# Nanobody design against an Rv0428c-like SH3 domain-containing protein

The target is a histone acetyltransferase Rv0428c-like SH3 domain-containing protein from Propionibacteriales, possibly a single domain of it: MQLTPAHLGERVVVRRILPGESGPSGGPAMTDVLGVLEEWGQDTIRVRRADGLLVEIALADAVSGKPIPPPPQPHRRRRPAPE

The starting binder is a 121-residue nanobody: QVQLVESGGGSVQAGGSLRLSCAASGYTSSINFMAWFRQAPGKGDERVAVINTRSGQTNYADSVKGRFTISQDNAKNTVYLQMNSLKPEDTALYYCASWEVLYDTGIKYNWGQGTQVTVSS

In silico complex, binder last:
Amino acid sequence: MQLTPAHLGERVVVRRILPGESGPSGGPAMTDVLGVLEEWGQDTIRVRRADGLLVEIALADAVSGKPIPPPPQPHRRRRPAPE
Amino acid sequence: QVQLVESGGGSVQAGGSLRLSCAASGYTSSINFMAWFRQAPGKGDERVAVINTRSGQTNYADSVKGRFTISQDNAKNTVYLQMNSLKPEDTALYYCASWEVLYDTGIKYNWGQGTQVTVSS
Repeated sequence: MQLTPAHLGERVVVRRILPGESGPSGGPAMTDVLGVLEEWGQDTIRVRRADGLLVEIALADAVSGKPIPPPPQPHRRRRPAPE
Repeated sequence: QVQLVESGGGSVQAGGSLRLSCAASGYTSSINFMAWFRQAPGKGDERVAVINTRSGQTNYADSVKGRFTISQDNAKNTVYLQMNSLKPEDTALYYCASWEVLYDTGIKYNWGQGTQVTVSS
């Protein structure tokens, strides 16, 4: 998994196993969770979806994950320019 | 409508310490995260520390881990960056950012103007 605690506060996608469900070809069922990585715990992560739902994902069930917008752009102005 | 004002930058010898402050004002109750970034001459920007202002959870860049500490004062809407064991490679413009998660627009970022830190050998 590409995600680490260093992605705290970033927008991410996490592909997770859905426990007790099988996928179309007999492997585990999976789904993607998209949102902001709000917490990185010892055994879980918490991702806040855009609809406000906080999803807790066991690290053992996280198959893959990565940031999905670029990191915030560096500020480009030290202060407002006179206009 | 959040304004961020940094302070505490300056010049220091290698091995020294500095403490940066970032005061937030305006509609600060909606902030989810605050962070310190730095831009060194001729290099890209680096997020050096982040704090979830609601839970207190923090994270650090590997380059500063064990030397820098981000902390917050919830009563003052202020975050700090305590920088210890400073090295010449820590020389940069340090600036803070804040952001909130919005239902229909994603993430709204706010940026400070920055404060210069110079570490001489």

The site on the target takes in the loop from P5 to L8, strand residues G9 to R11 and V36 to W40, the turn from R48 to G52, and a proline-rich stretch around P74. Both chains are numbered sequentially, with no antibody scheme. Every structure and outcome here is a model's prediction, untested by experiment. Each mutant is compared with its parent, the best design up to that point.

## V50R

Binder V50, in CDR2, rests against target L8. The V50R mutant is dropped, as it is predicted to bind worse. The model cannot place it reliably on the target, probably because a long, charged arginine suits this small hydrophobic contact poorly.

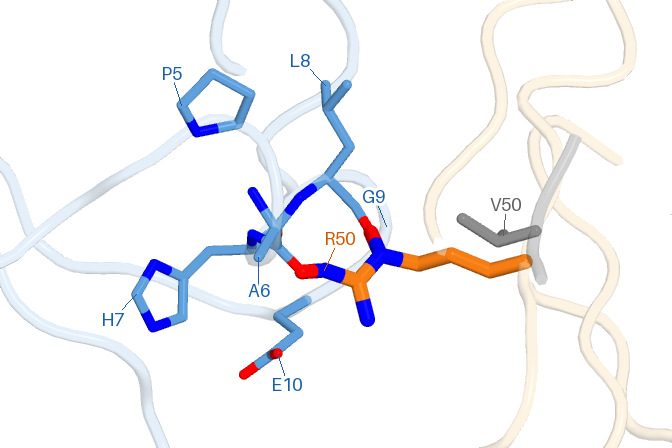
V50R near target P5 to E10, with the old side chain in gray, the new one in orange and target residues in blue. Dashes in these pictures mark polar contacts in a single prediction; the description keeps to bonds found in a majority of the models.

## F33G

The ring of F33, in CDR1, lies across target L8, G9 and E38. Replacing it with glycine lowers the predicted affinity, and no dependable complex emerges. Glycine has no side chain, so the mutation likely leaves a gap where the ring bridges two segments of the target.

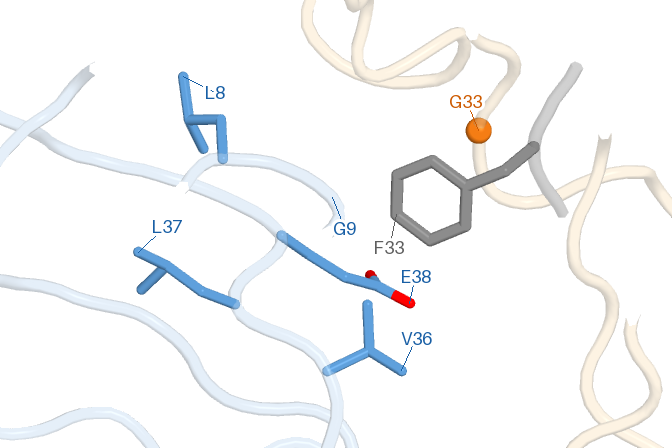
F33G with target L8, G9 and V36 to E38.

## N59V

In CDR2, N59 hydrogen bonds to the backbone of target P5 and touches both P5 and L8. With N59V, modelled binding worsens and the binding geometry becomes uncertain. A valine side chain cannot form that hydrogen bond, which may account for the loss.

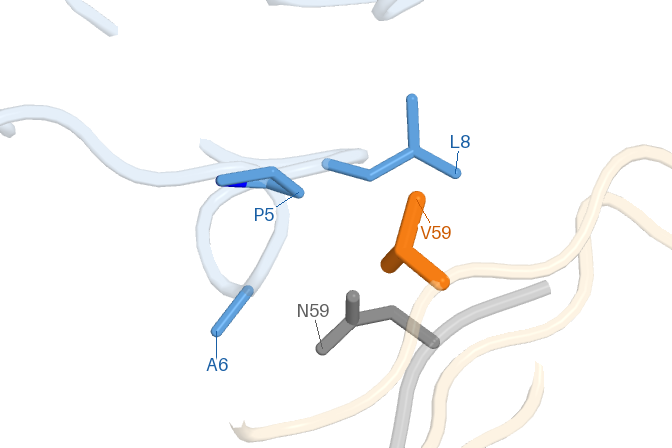
N59V with target P5, A6 and L8.

## Y109E

Y109, in CDR3, leans on target P72. For binding, Y109E is predicted to be harmful. The mutant has no well-defined placement. Aromatic rings pair well with proline, and a charged glutamate is plausibly a poor substitute for that flat surface.

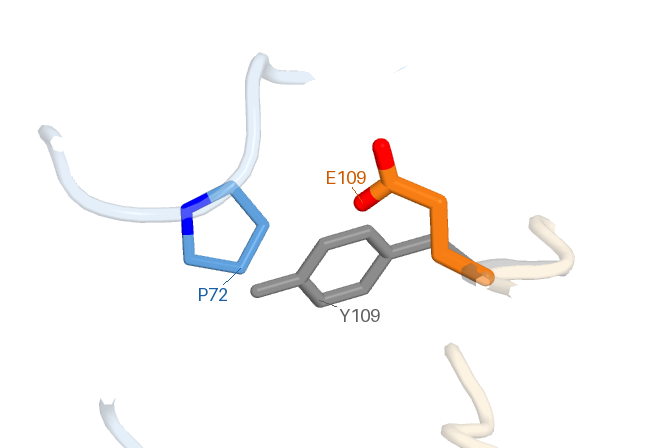
Y109E laid onto the parent's pose, with target P72.

## W99Y

W99, in CDR3, covers target G9 and hydrogen bonds to its backbone. Set against the parent, W99Y comes out behind in computed affinity, and its contacts cannot be assigned with confidence. Tyrosine is also aromatic and can donate a hydrogen bond, but its smaller ring and differently placed donor may not match this spot.

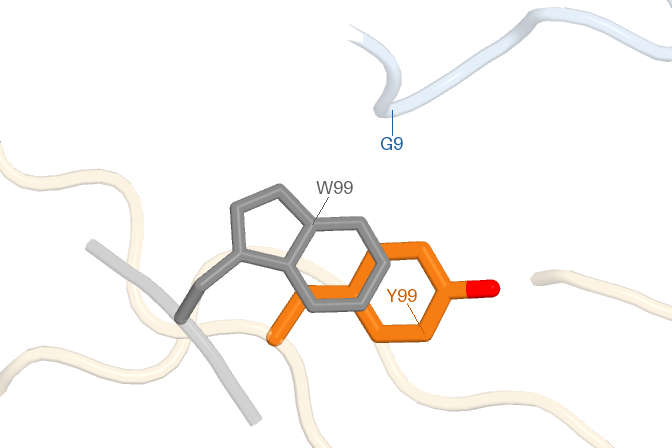
W99Y with target G9.

## W99I

This mutation puts isoleucine in place of the same tryptophan over target G9. W99I is expected to make a looser binder than the parent. Again the model settles on no clear arrangement. Taken with W99Y, this suggests that neither aromatic nor hydrophobic character is enough without the indole's shape and NH group.

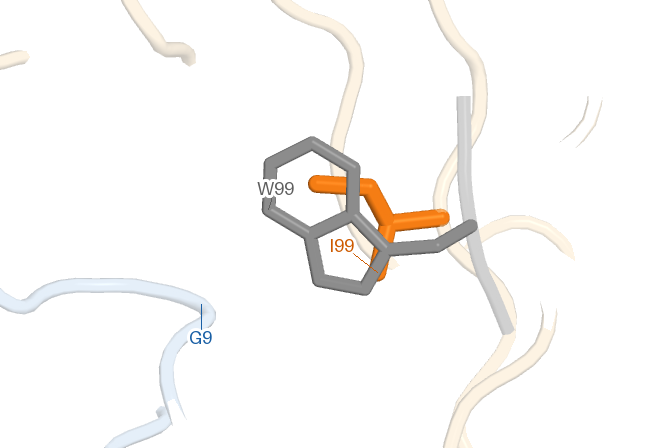
W99I with target G9.

## Y103D

Y103, in CDR3, sits against target A50, D51 and G52. The Y103D mutant shows no clear predicted gain or loss, and the parent stays. The aspartate only grazes target A50, and binder R54 comes near the like-charged target R48. The ring's contacts with this turn seem to contribute little.

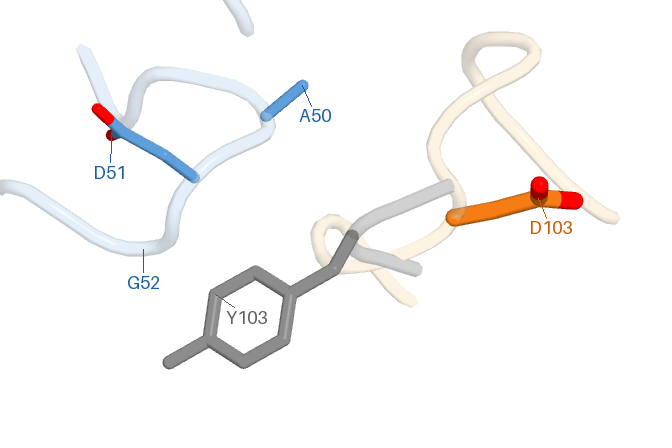
Y103D with target A50, D51 and G52.

## Q57Y+Y103H+I107H

Q57, in CDR2, contacts target L8, E39 and W40 and hydrogen bonds to the W40 backbone. In CDR3, Y103 meets the target's A50 turn and I107 meets target V36. Together, Q57Y+Y103H+I107H lowers the predicted affinity and leaves no trustworthy complex. Losing the glutamine's hydrogen bond is a plausible cause, but the three effects cannot be separated.

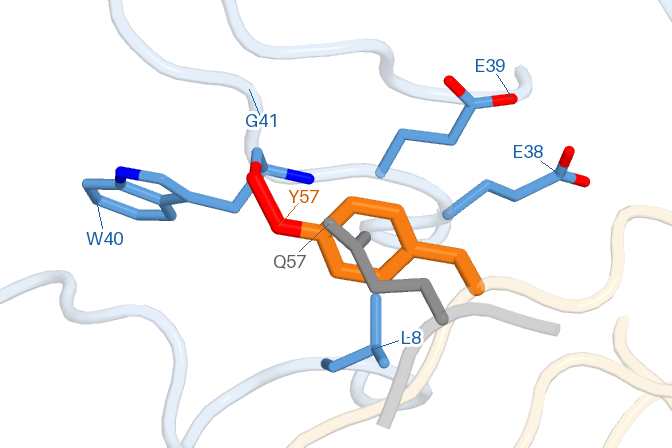
Q57Y with target L8 and E38 to G41.

## N59L

Here leucine replaces the CDR2 asparagine that bonds to the backbone of target P5. With N59L, predicted binding worsens, and the binder's position is unresolved. Leucine is close to asparagine in shape, yet it loses ground as valine does, which points to a need for the polar amide.

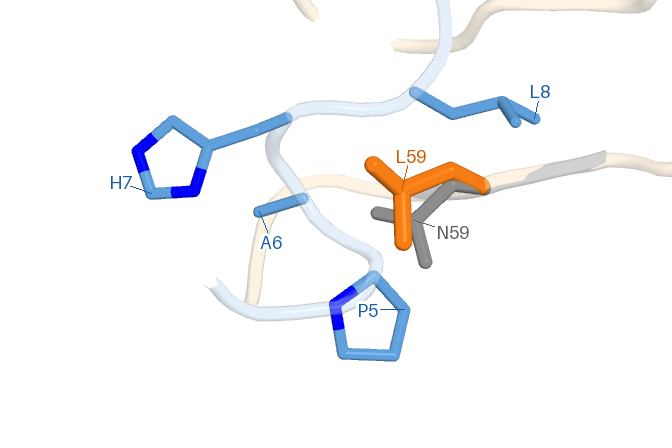
N59L laid onto the parent's pose, with target P5 to L8.

## F33R

Arginine replaces the CDR1 ring that spans target L8, G9 and E38. F33R is computed to harm binding, and no convincing bound structure results. Arginine could in principle pair with target E38, but this mutant and F33G both suggest that the position depends on a broad nonpolar face.

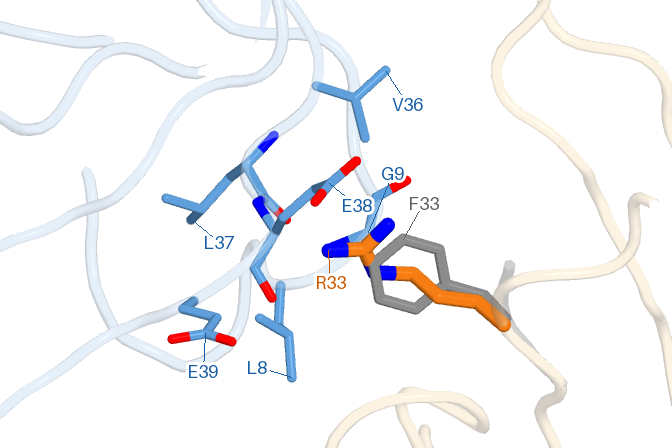
F33R laid onto the parent's pose, with target L8, G9 and V36 to E39.

## L102Q

L102, in CDR3, makes only glancing contact with target A50. The predicted affinity of L102Q comes out ahead, and this mutant becomes the parent. Glutamine touches A50 just as lightly. Elsewhere, binder V101 gains contact with target R48, while binder R54 approaches that same positive charge. The contacts do not clearly explain the gain, though a polar residue may suit a position with so little packing against the target.

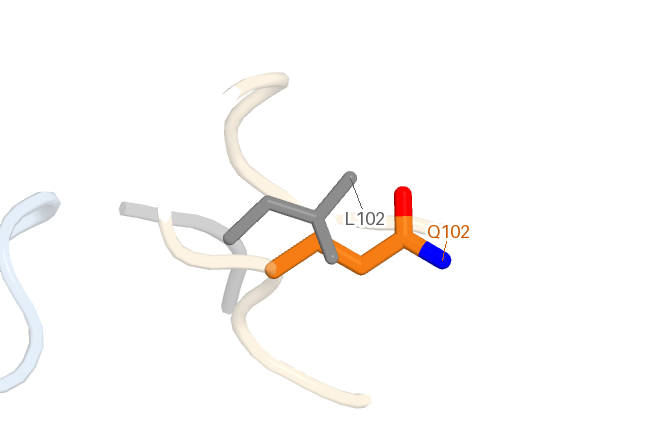
L102Q, with no target residue close enough to be drawn.

## T58N+V101S+D104V

T58, in CDR2, brushes target L8. In CDR3, V101 lies against target V36 and R48, and D104 has no lasting target contact. T58N+V101S+D104V is predicted to make a far tighter binder, and all three mutations join L102Q in the new parent.

The binder shifts on the target. S101 keeps the valine's contacts and adds a hydrogen bond to target E38, which also bonds to binder N32. Binder Q102 now meets target A50 and hydrogen bonds to its backbone. Binder R54 is no longer close to target R48, and binder Y103 leaves target D51. The new N58 only skims target L8, as V104 does target R11 and A50. The hydrogen bonds around S101 are a likely source of the gain, although this mutant isolates none of its mutations.

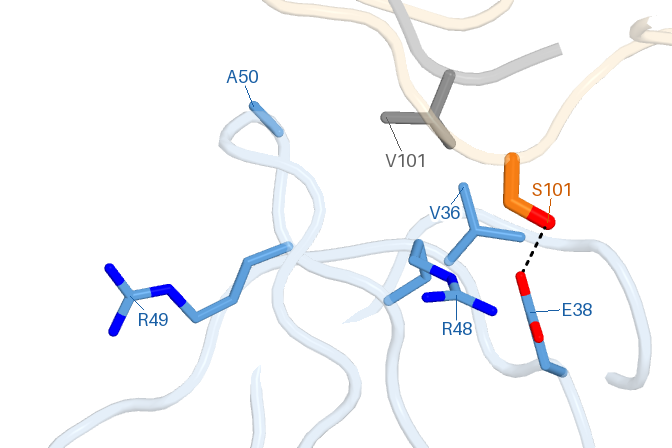
V101S with target V36, E38 and R48 to A50.

## S101I

Binder S101 sits among target V36, E38 and R48, hydrogen bonded to E38. The S101I mutant is dropped, with far worse predicted binding. Isoleucine still touches V36 and R48 but has no hydroxyl for E38. The hydrogen bonds from binder N32 and Q102 also disappear, while binder R54 returns toward target R48 and binder Y103 regains target D51. This resembles the earlier interface with valine, suggesting that a small polar residue at 101 supports the whole network.

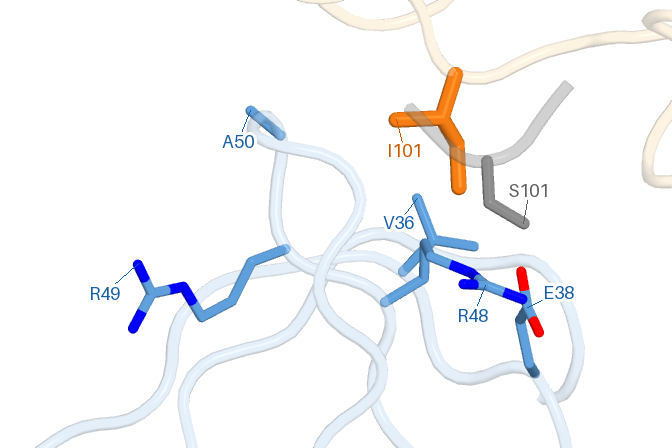
S101I with target V36, E38 and R48 to A50, the parent laid onto the mutant's pose.

## Y103F+I107M+Y109L

In the parent's CDR3, Y103 scarcely reaches target A50, I107 rests on target E10 and V36, and Y109 now lies against target P82. Y103F+I107M+Y109L is predicted to be very harmful to binding. The model finds no reliable way to seat the mutant. Altered packing at 107 or 109 could be responsible, but no single mutation can be blamed.

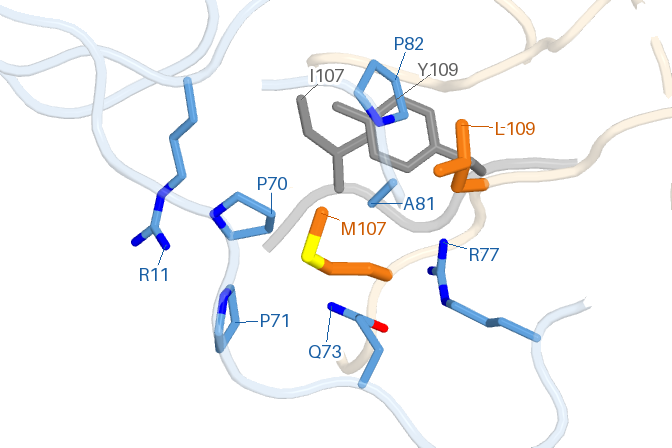
I107M+Y109L laid onto the parent's pose, with target residues including R11, P71, Q73 and P82.

## Y109L

Y109L is now made alone, replacing the ring that touches target P82. Modelled binding worsens, though less than in the triple mutant. Leucine contacts target Q73 and P74 instead. Since glutamate also loses ground here, the tyrosine ring may be what suits this proline-rich stretch. The milder loss implies that Y103F, I107M or both add to the damage in the triple mutant.

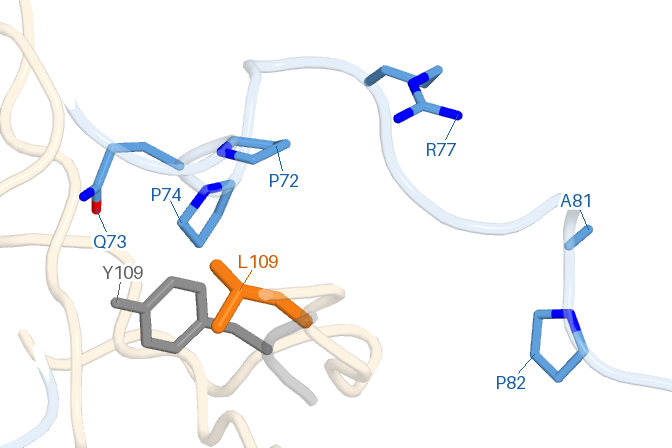
Y109L with target P72 to P74, R77, A81 and P82.

## T105D

T105, in CDR3, hydrogen bonds through its own backbone to target R11. T105D is predicted to benefit binding and is carried forward. The aspartate has no persistent contact with the target, so direct contacts do not explain the result. Longer-range attraction to target arginines such as R11 is one possibility.

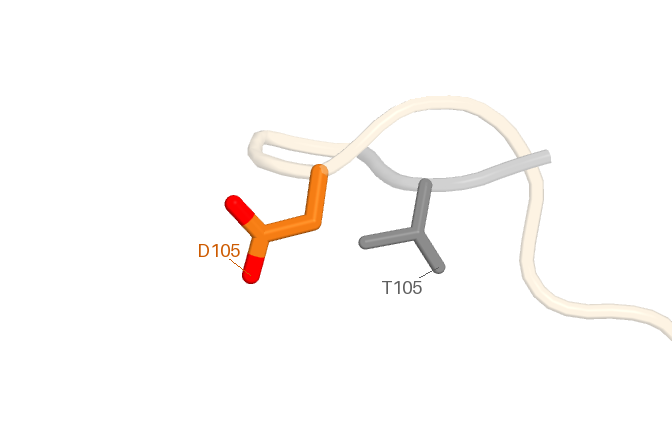
T105D, with no target residue close enough to be drawn.

## N58Y

N58, in CDR2, lies just within reach of target L8. The computed affinity of N58Y comes out about even with the parent, which is retained. Tyrosine makes the same faint contact, so this side chain probably matters little to the interface.

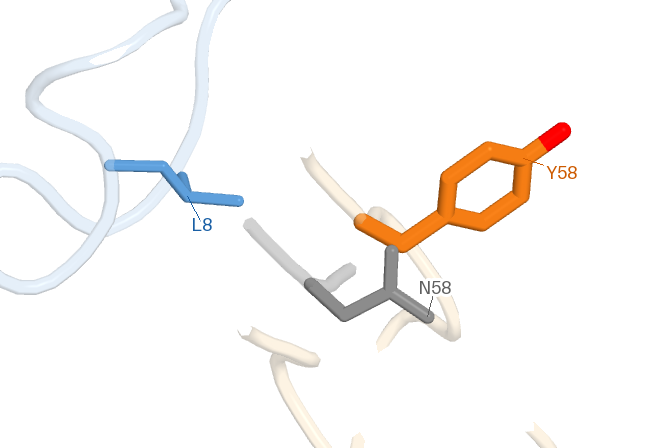
N58Y with target L8.

## T58N+V101S+L102Q+D104V+T105D

The best design overall carries these five mutations: QVQLVESGGGSVQAGGSLRLSCAASGYTSSINFMAWFRQAPGKGDERVAVINTRSGQNNYADSVKGRFTISQDNAKNTVYLQMNSLKPEDTALYYCASWESQYVDGIKYNWGQGTQVTVSS

It is predicted to bind far better than the starting nanobody, with moderate confidence in the modelled interface.

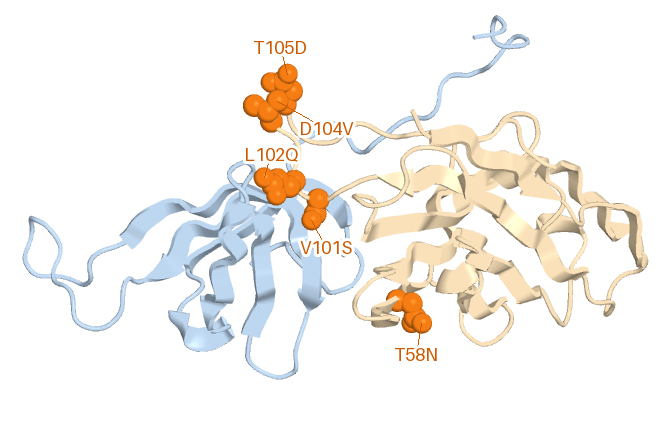
The final complex, with the target in pale blue, the binder in pale orange and the side chains that differ from the start as orange spheres.

## What this target wants from a binder

The predictions favor a binder that covers target L8 and G9 with nonpolar side chains and hydrogen bonds to the backbone nearby. Binder F33, V50 and W99 supply that cover, with a phenyl ring, a small hydrophobe and an indole preferred over every replacement tried. The amides of binder N59 and Q57 bond to the backbones of target P5 and W40, respectively. Binder R47 bonds to the backbones of target A6 and L8, and binder N52 to that of target E38, though neither is tested by mutation.

At target E38, the predictions favor a small hydrogen-bond donor, serine, at binder position 101. It is accompanied by bonds from binder N32 to E38 and from binder Q102 to the backbone of target A50. Aspartate is preferred to threonine at binder position 105, for uncertain reasons, and tyrosine is preferred at 109. Binder I107 contacts target E10, R11 and V36 and seems worth keeping, although, like Q57, it is changed only in combination.

The models disfavor arginine at binder positions 33 and 50, removal of the rings at 33, 99 and 109, and aliphatic side chains in place of the polar ones at 59 and 101. Positions 58 and 103 look more tolerant, on the evidence of one neutral mutation each.